Q: What are the target and the starting design?

A: The target is a DUF4176 domain-containing protein from an unclassified Sarcina, and the binder is a nanobody. All outcomes here are predicted from computed models of the pair, as are the structures; nothing is measured.

Q: Here are the sequences, each numbered sequentially without an antibody scheme.

Target: MKYDRLLPIGSVIRIRGGKDLLMIMGCNQVNLQTRQLFDYSGVLYPTGYTDDHHVYIFDHDDIEAVYAVGYLDEESRAFQQEAVMENKKLRTGAMTVDELLGTGRSFDR

Starting nanobody: QVQLVESGGGLVQTGGSLRLSCAASGRSISDFAMGWFRQAPGKEREFVSSIDSGGFFPFYANSVKGRFTISRDNAKNTVYLQMNSLKAEDTAVYYCAAFDPSILRPKSLEDVLYWGQGTQVTVSS

Here is the predicted structure of the unmutated complex.
């Protein structure tokens, strides 16, 4: 499965080889310990967020199937446009992880 | 600190099976995602398999999918790799790895927090 952009927050997906589903809760997420960038963070479907030990970070290429797409309106599309642009800059080196962390929109573990 | 010690490697014929074990000490593996990497002679260390702390999301490199099975036993503080239908290209040193429990699939070697010392697997015809 391939997408030219990030899936919206609220999407329900299945990871390649996984037994359970995840709900996407964030994008452009950074593991603070390793400083590695991931496309998404998510939580187990249908239970949702329970604690930080059950928040998972992963990339778009890890997704095998999309079961539901998050709610899309004008506001969320504007957010996604910015998130996709930031993701591209981070992946190409035009923006650093440290610059992203300065915005306060990252997974903090 | 956690120490990881692999065992179960050895010499096996093509088509055979081996089960690798990774015994952890110092800390519980319940606090980690766990995985296996391998390094063949003259090659870089590569991802083989991983599993999250809860066992919900096993992941496999395409080259081993359908042949290898990762599992964990938190009570024994041990991770396993069942290797079936072994091929010559599976010959490598296999390393146990522990990483942040949130990471489903490590993207590079830098994602790994702790490494084992490795166990040799040699597949001959």
């Amino acid at each position: 499965m391939k997408y030219d952009r990030l899936l919206p927050i609220g999407s329900v997906i299945r990871i390649r080889g996984g037994k359970d589903l995840l709900m996407i809760m964030g994008c452009n997420q950074v593991n603070l310990q390793t400083r590695q960038l991931f496309d998404y963070s998510g939580v187990l479907y249908p239970t949702g967020y329970t604690d930080d030990h059950h928040v998972y970070i992963f990339d778009h290429d890890d997704i095998e199937a999309v079961y539901a797409v998050g709610y899309l309106d004008e506001e969320s599309r504007a957010f996604q446009q910015e998130a996709v642009m930031e993701n591209k800059k981070l992946r190409t080196g035009a923006m650093t992880v440290d610059e992203l962390l300065g915005t306060g929109r990252s997974f903090d573990r | 600190q956690v120490q990881l010690v692999e065992s179960g490697g050895g010499l096996v014929q093509t088509g055979g099976s081996l089960r690798l074990s990774c015994a952890a000490s110092g800390r519980s593996i319940s606090d980690f995602a766990m995985g296996w990497f391998r390094q063949a002679p003259g090659k870089e260390r590569e991802f083989v398999s991983s599993i999250d702390s809860g066992g919900f999301f096993p992941f496999y490199a395409n080259s081993v999918k359908g042949r290898f099975t990762i599992s964990r036993d938190n009570a024994k503080n041990t991770v396993y790799l069942q290797m079936n239908s072994l091929k010559a290209e599976d010959t490598a040193v296999y390393y146990c790895a522990a990483f942040d429990p949130s990471i489903l699939r490590p993207k590079s070697l830098e994602d790994v927090l702790y490494w084992g010392q490795g166990t040799q697997v040699t597949v001959s015809s």

How does it sit?

A: In CDR3, Ser102 and Leu104 form backbone hydrogen bonds with Ile57 in a target strand, flanked by hydrophobic packing. Binder Asp100 hydrogen-bonds to target Asn31, while binder Arg105 and Lys107 meet acidic side chains. In CDR2, Phe56 and Phe57 lie against target Asp20 and Leu44.

Q: The first trial is p.Leu104Gly, in CDR3. What happens?

A: It is predicted to be strongly deleterious. Leucine packs against target Ile15, Tyr56 and Phe58; with glycine, no reliable complex emerges. Emptying that hydrophobic site and loosening the paired backbone probably both hurt. The starting design remains the template, the best so far, on which each trial builds.

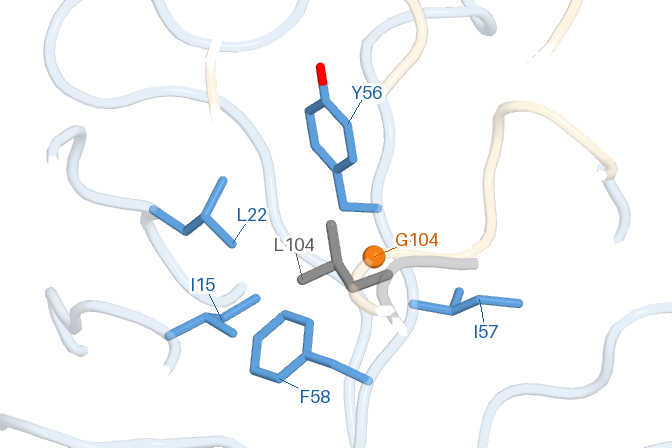
Binder p.Leu104Gly near target Ile15, Tyr56 and Phe58, with the old side chain gray, the new orange and target residues blue. The close-ups each come from a single predicted structure, whose polar contacts are dashed; the text follows the consensus of the predictions, so the two can differ.

Q: What about p.Asp111Gln, further along CDR3?

A: The mutation is predicted to be beneficial and enters the template. Aspartate only grazes target Thr34 and Gln36, whereas glutamine hydrogen-bonds to Gln36, plausibly thanks to its longer reach. Binder Ser102 also gains a hydrogen bond to target Asn31, although binder Lys107 loses its salt bridges.

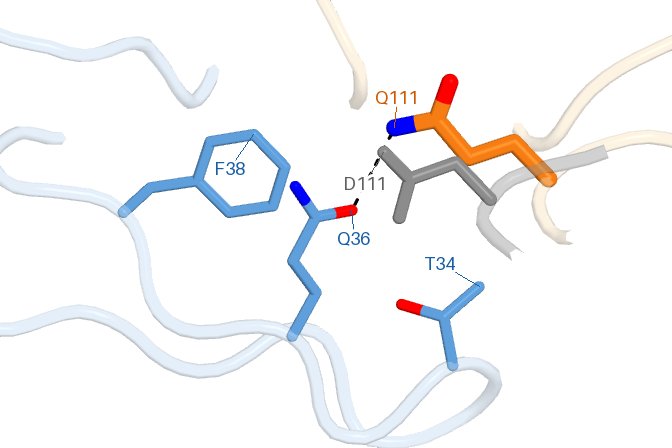
Binder p.Asp111Gln with target Thr34, Gln36 and Phe38.

Q: And p.Phe56Arg in CDR2 together with p.Leu104Ile?

A: The pair is predicted to be beneficial, so both are kept. Arginine retains phenylalanine's packing on target Asp20 and Leu44 and adds a salt bridge to Asp20. Isoleucine preserves leucine's contacts. The new charge pair is an appealing explanation, but this trial cannot divide the credit.

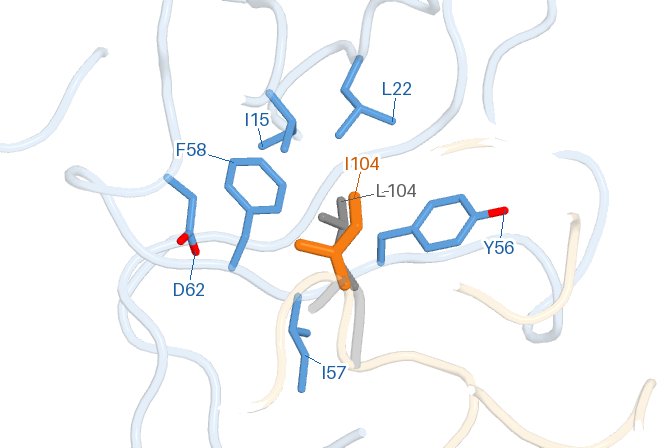
Binder p.Leu104Ile among target Ile15, Tyr56, Ile57 and Phe58.

Q: How does p.Lys107Leu fare in CDR3?

A: A strongly deleterious effect is predicted, and lysine stays. In this template it only brushes target Asp62, and leucine makes no lasting contact. So little lost contact hardly explains the drop, though a positive charge may matter near target Asp59 and Asp62.

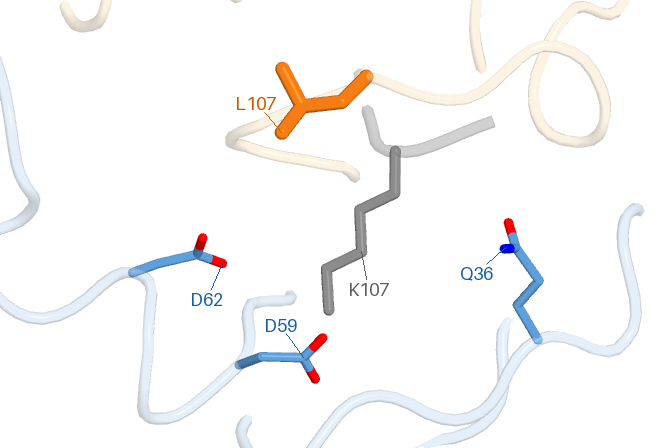
Binder p.Lys107Leu with target Gln36, Asp59 and Asp62.

Q: What does p.Phe57Tyr do in CDR2?

A: It is predicted to be deleterious and is dropped. Phenylalanine packs on target Ile15, Gly18, Asp20 and Leu22. Tyrosine hydrogen-bonds to the Asp20 backbone but stops packing on Asp20 and Leu22, suggesting that a hydroxyl is poor compensation for a close nonpolar fit.

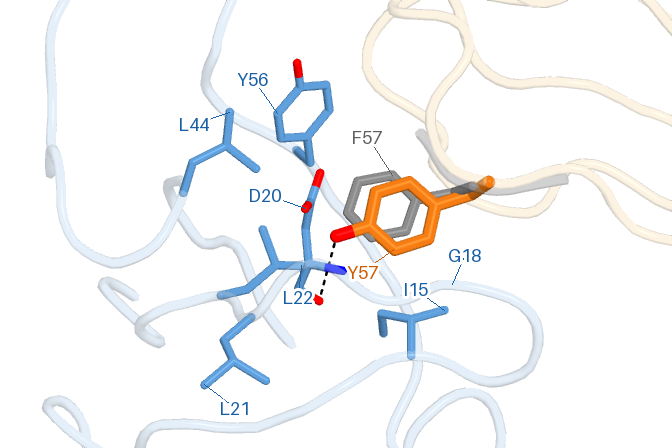
Binder p.Phe57Tyr with target Ile15, Gly18, Asp20 and Leu22.

Q: What about p.Pro58Lys in CDR2 with p.Pro101Ser in CDR3?

A: Together they are predicted to be deleterious, so both prolines remain. Old and new residues alike only skim the target, near Gly17 and Tyr56 respectively. However, binder Phe57 loses target Leu22, and binder Ile104 loses target Phe58. Either proline may help shape its loop for those contacts.

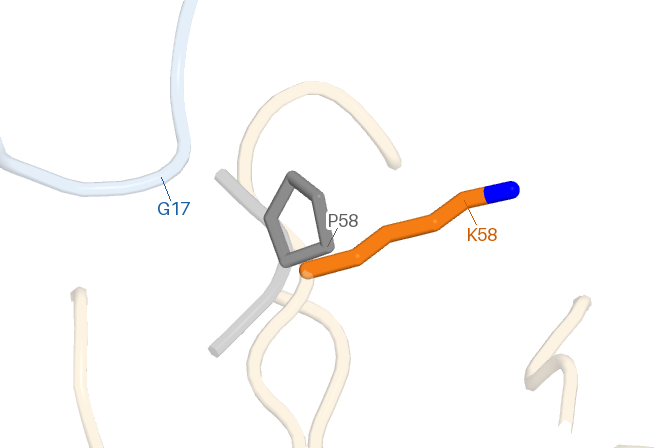
Binder p.Pro58Lys beside target Gly17.

Q: How about p.Arg105Phe in CDR3?

A: This is predicted to be deleterious, leaving the template unchanged. Both side chains pack on target Ile15, Arg16 and Asp62. Phenylalanine removes a like-charge encounter with Arg16 but also the salt bridge to Asp62, which appears to matter more. Binder Phe57 and Ile104 lose some packing too.

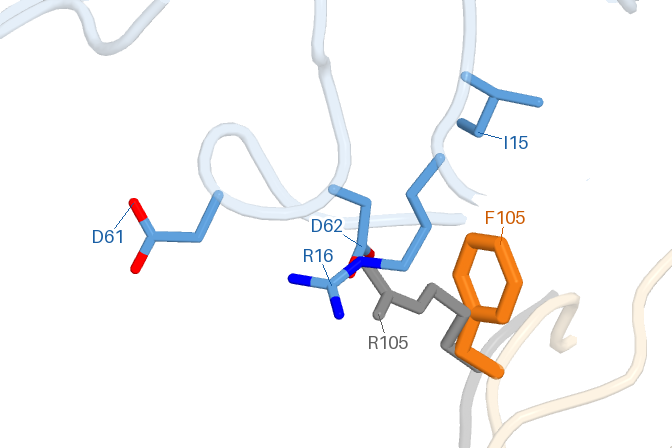
Binder p.Arg105Phe with target Ile15, Arg16 and Asp62.

Q: And p.Asp100Gly combined with p.Ser102Pro, both in CDR3?

A: The combination is predicted to be strongly deleterious and is discarded. No dependable binding pose remains. Glycine cannot reproduce aspartate's side-chain hydrogen bond to target Asn31, and proline lacks a backbone NH, which could disrupt the pairing serine makes with target Ile57. Either or both could be responsible.

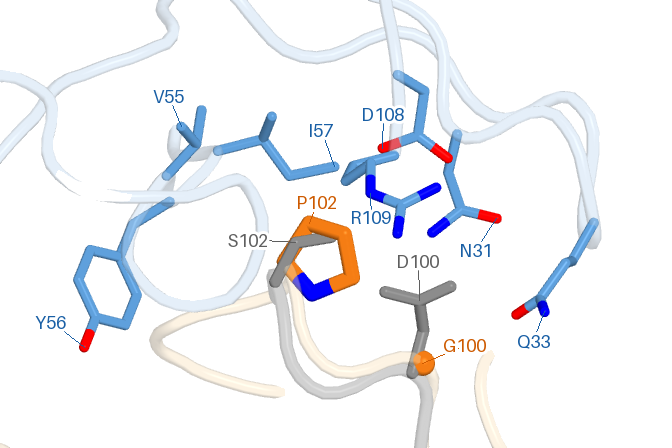
Binder p.Asp100Gly and p.Ser102Pro with target Asn31, Tyr56 and Ile57.

Q: What happens with p.Arg56Phe, restoring the original residue?

A: The reversal is predicted to be deleterious, so arginine stays. Packing on target Asp20 and Leu44 persists, but the Asp20 salt bridge disappears, even as binder Asp52 regains its hydrogen bond to target Tyr56. This isolates a contribution from arginine, probably through its charge.

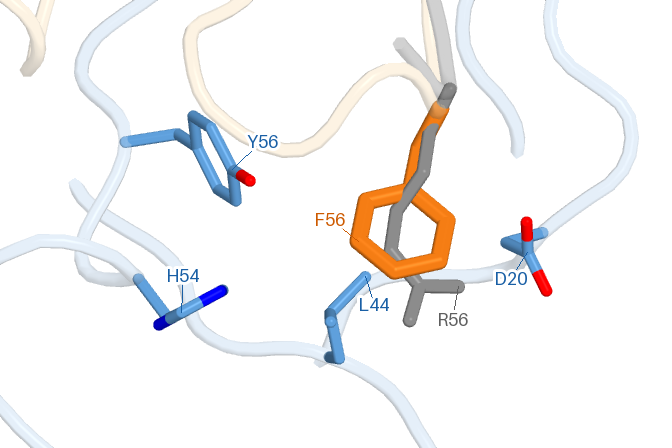
Binder p.Arg56Phe with target Asp20, Leu44 and Tyr56.

Q: What about p.Asp100Glu?

A: It is predicted to be neutral and is not adopted. Either carboxylate hydrogen-bonds to target Asn31, so the extra methylene seems tolerated. Elsewhere, CDR2 gains hydrogen bonds and loses some packing.

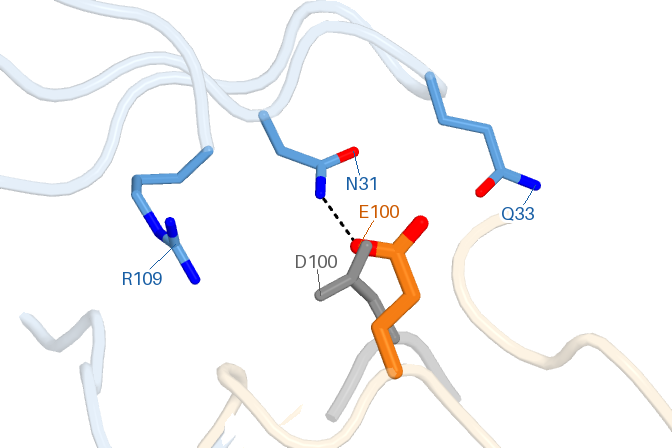
Binder p.Asp100Glu with target Asn31, Gln33 and Arg109.

Q: How does p.Ile103Met fare in CDR3?

A: The predicted effect is deleterious, and isoleucine is retained. Both pack on target Phe38 and Ile57, so the contacts offer no explanation. Perhaps the stiffer, beta-branched isoleucine better suits a stretch of backbone paired with a strand.

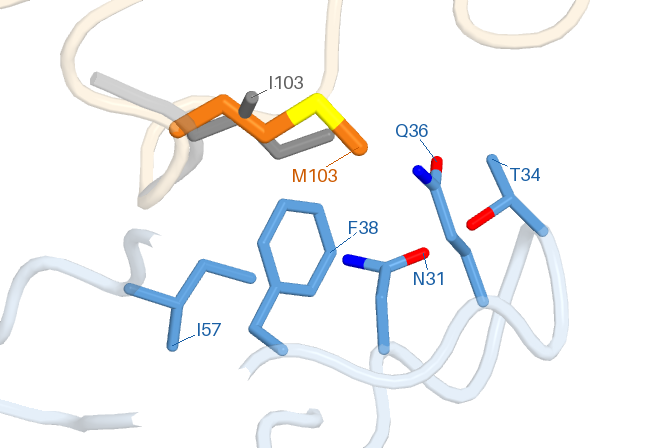
Binder p.Ile103Met against target Phe38 and Ile57.

Q: And p.Ile103Tyr?

A: Tyrosine is also predicted to be deleterious and is set aside. It keeps the packing on target Phe38 and Ile57, reaches Asn31 and hydrogen-bonds to Thr34. More contacts need not mean a better design; as with methionine, losing the compact, branched shape may be the cost.

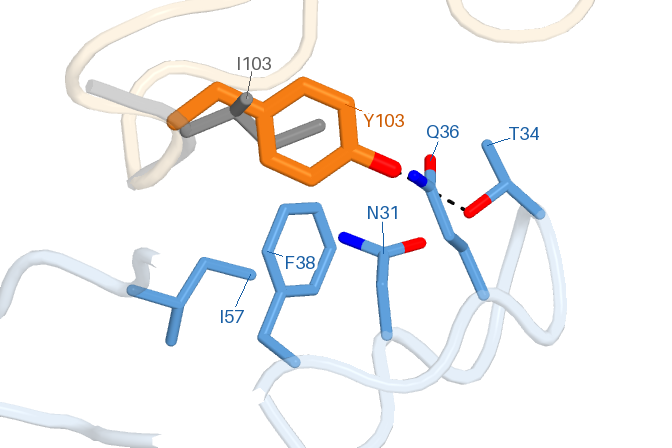
Binder p.Ile103Tyr with target Asn31, Thr34, Phe38 and Ile57.

Q: What does p.Pro58Glu do?

A: It is predicted to be deleterious, so proline remains. Proline has only glancing contact with target Arg16 and Gly17, while glutamate gains a backbone hydrogen bond to Gly17. That does not explain the decline, but proline's restraint on the loop may be worth more.

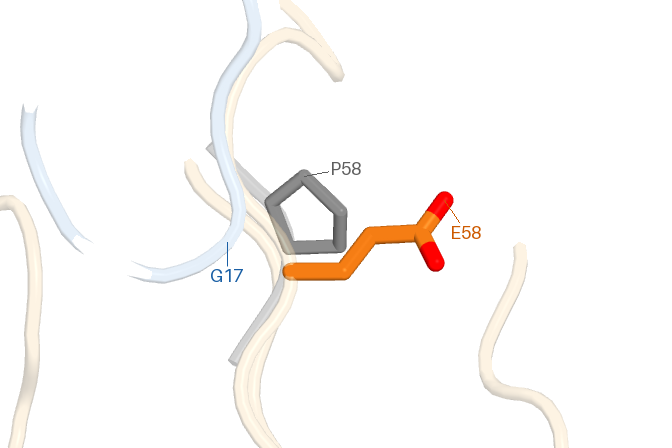
Binder p.Pro58Glu beside target Gly17.

Q: What about p.Leu113Asp, near the end of CDR3?

A: This mutation is predicted to be strongly beneficial and joins the template. Both residues scarcely reach target Gln33, so direct contact does not account for it. Elsewhere, binder Arg105 leaves the like-charged target Arg16, and binder Arg56 gains a backbone hydrogen bond to target Lys19. The effect may be indirect, through loop shape or charge.

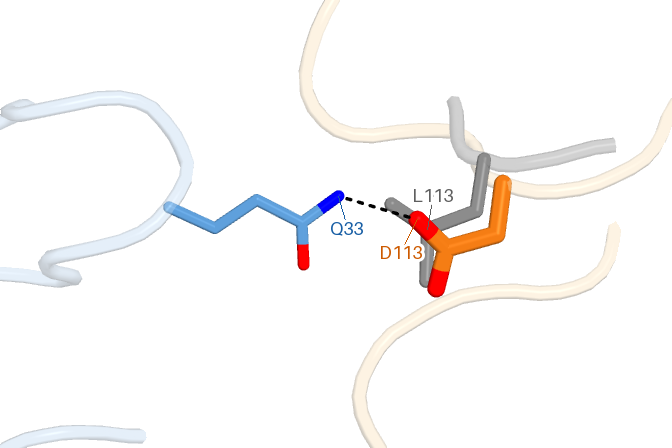
Binder p.Leu113Asp near target Gln33.

Q: How do p.Arg56Lys and p.Lys107Ser fare together?

A: They are predicted to be strongly deleterious, and neither is kept. The complex is no longer modeled with confidence. In the template, binder Arg56 forms a salt bridge with target Asp20, while binder Lys107 now packs on target Phe38, hydrogen-bonds to the Leu37 backbone and pairs with Asp59. Serine lacks that reach and charge, making it the likelier cause, though unproven.

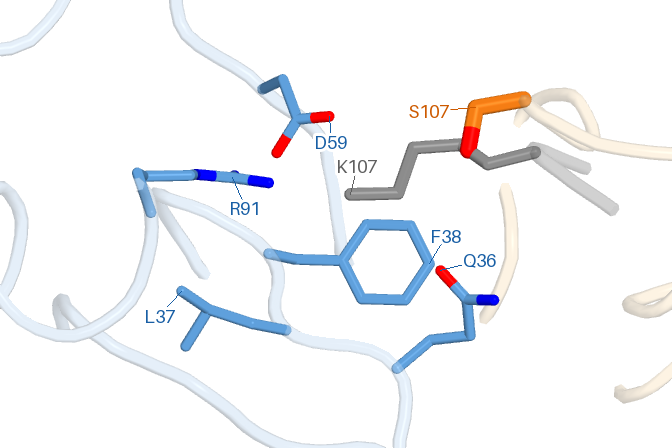
Binder p.Lys107Ser with target Leu37, Phe38 and Asp59.

Q: What happens with p.Phe57Leu?

A: Leucine is predicted to be beneficial and is carried forward. It keeps phenylalanine's packing on target Asp20, Leu22, Leu44 and Tyr56, trading Gly18 for Ile15. Binder framework residue Tyr60 also gains hydrogen bonds to target Arg16. A smaller nonpolar side chain may let this region settle closer, consistent with the larger tyrosine faring worse.

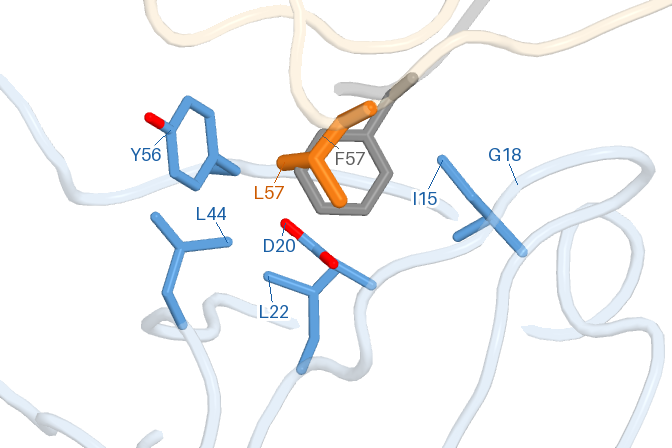
Binder p.Phe57Leu among target Ile15, Leu22, Leu44 and Tyr56.

Q: And p.Arg56Lys alone?

A: The prediction is neutral, and the template keeps arginine. Lysine makes only light contact with target Asp20 and Leu44, without the salt bridge. Since phenylalanine fares worse, nearby positive charge may matter more than that particular bond. This also points to p.Lys107Ser in the earlier pair, although the template has since changed.

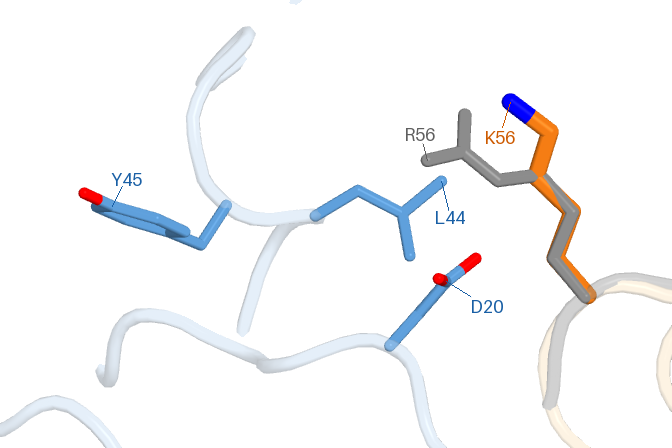
Binder p.Arg56Lys with target Asp20, Leu44 and Tyr45.

Q: Which design is best overall?

A: The one carrying p.Phe56Arg, p.Phe57Leu, p.Leu104Ile, p.Asp111Gln and p.Leu113Asp. It is predicted to be far better than the start, with a confidently modeled interface. Its framework contributes too: Tyr60 and Asn62 hydrogen-bond to target Arg16, and Lys65 forms a salt bridge with target Glu64.

Final nanobody: QVQLVESGGGLVQTGGSLRLSCAASGRSISDFAMGWFRQAPGKEREFVSSIDSGGRLPFYANSVKGRFTISRDNAKNTVYLQMNSLKAEDTAVYYCAAFDPSIIRPKSLEQVDYWGQGTQVTVSS

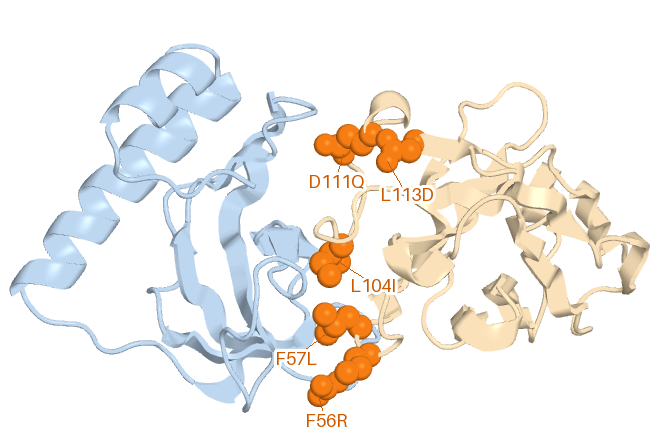
The whole final complex, with the target pale blue, the binder pale orange and side chains that differ from the start as orange spheres.

Q: What does this target want from a binder?

A: The predictions favor a CDR3 whose backbone, at positions 102 and 104, pairs with target Ile57. Branched hydrophobic side chains support it: Ile103 against target Phe38 and Ile57, and isoleucine or leucine at 104 against target Ile15, Tyr56 and Phe58. In CDR2, they favor leucine at 57 over either aromatic tried.

Around that core, they favor positive charges: arginine or lysine at binder 56 near target Asp20, and binder Arg105 and Lys107 near target Asp59 and Asp62. Either acidic residue at binder 100 suits target Asn31, and binder Gln111 suits target Thr34 and Gln36. Aspartate is strongly preferred to leucine at binder 113, for unclear reasons.

They disfavor glycine at binder 104, methionine or tyrosine at 103, removing those positive charges, replacing Pro58, and combining Gly100 with Pro102. An added hydrogen bond alone is no assurance of better predicted binding.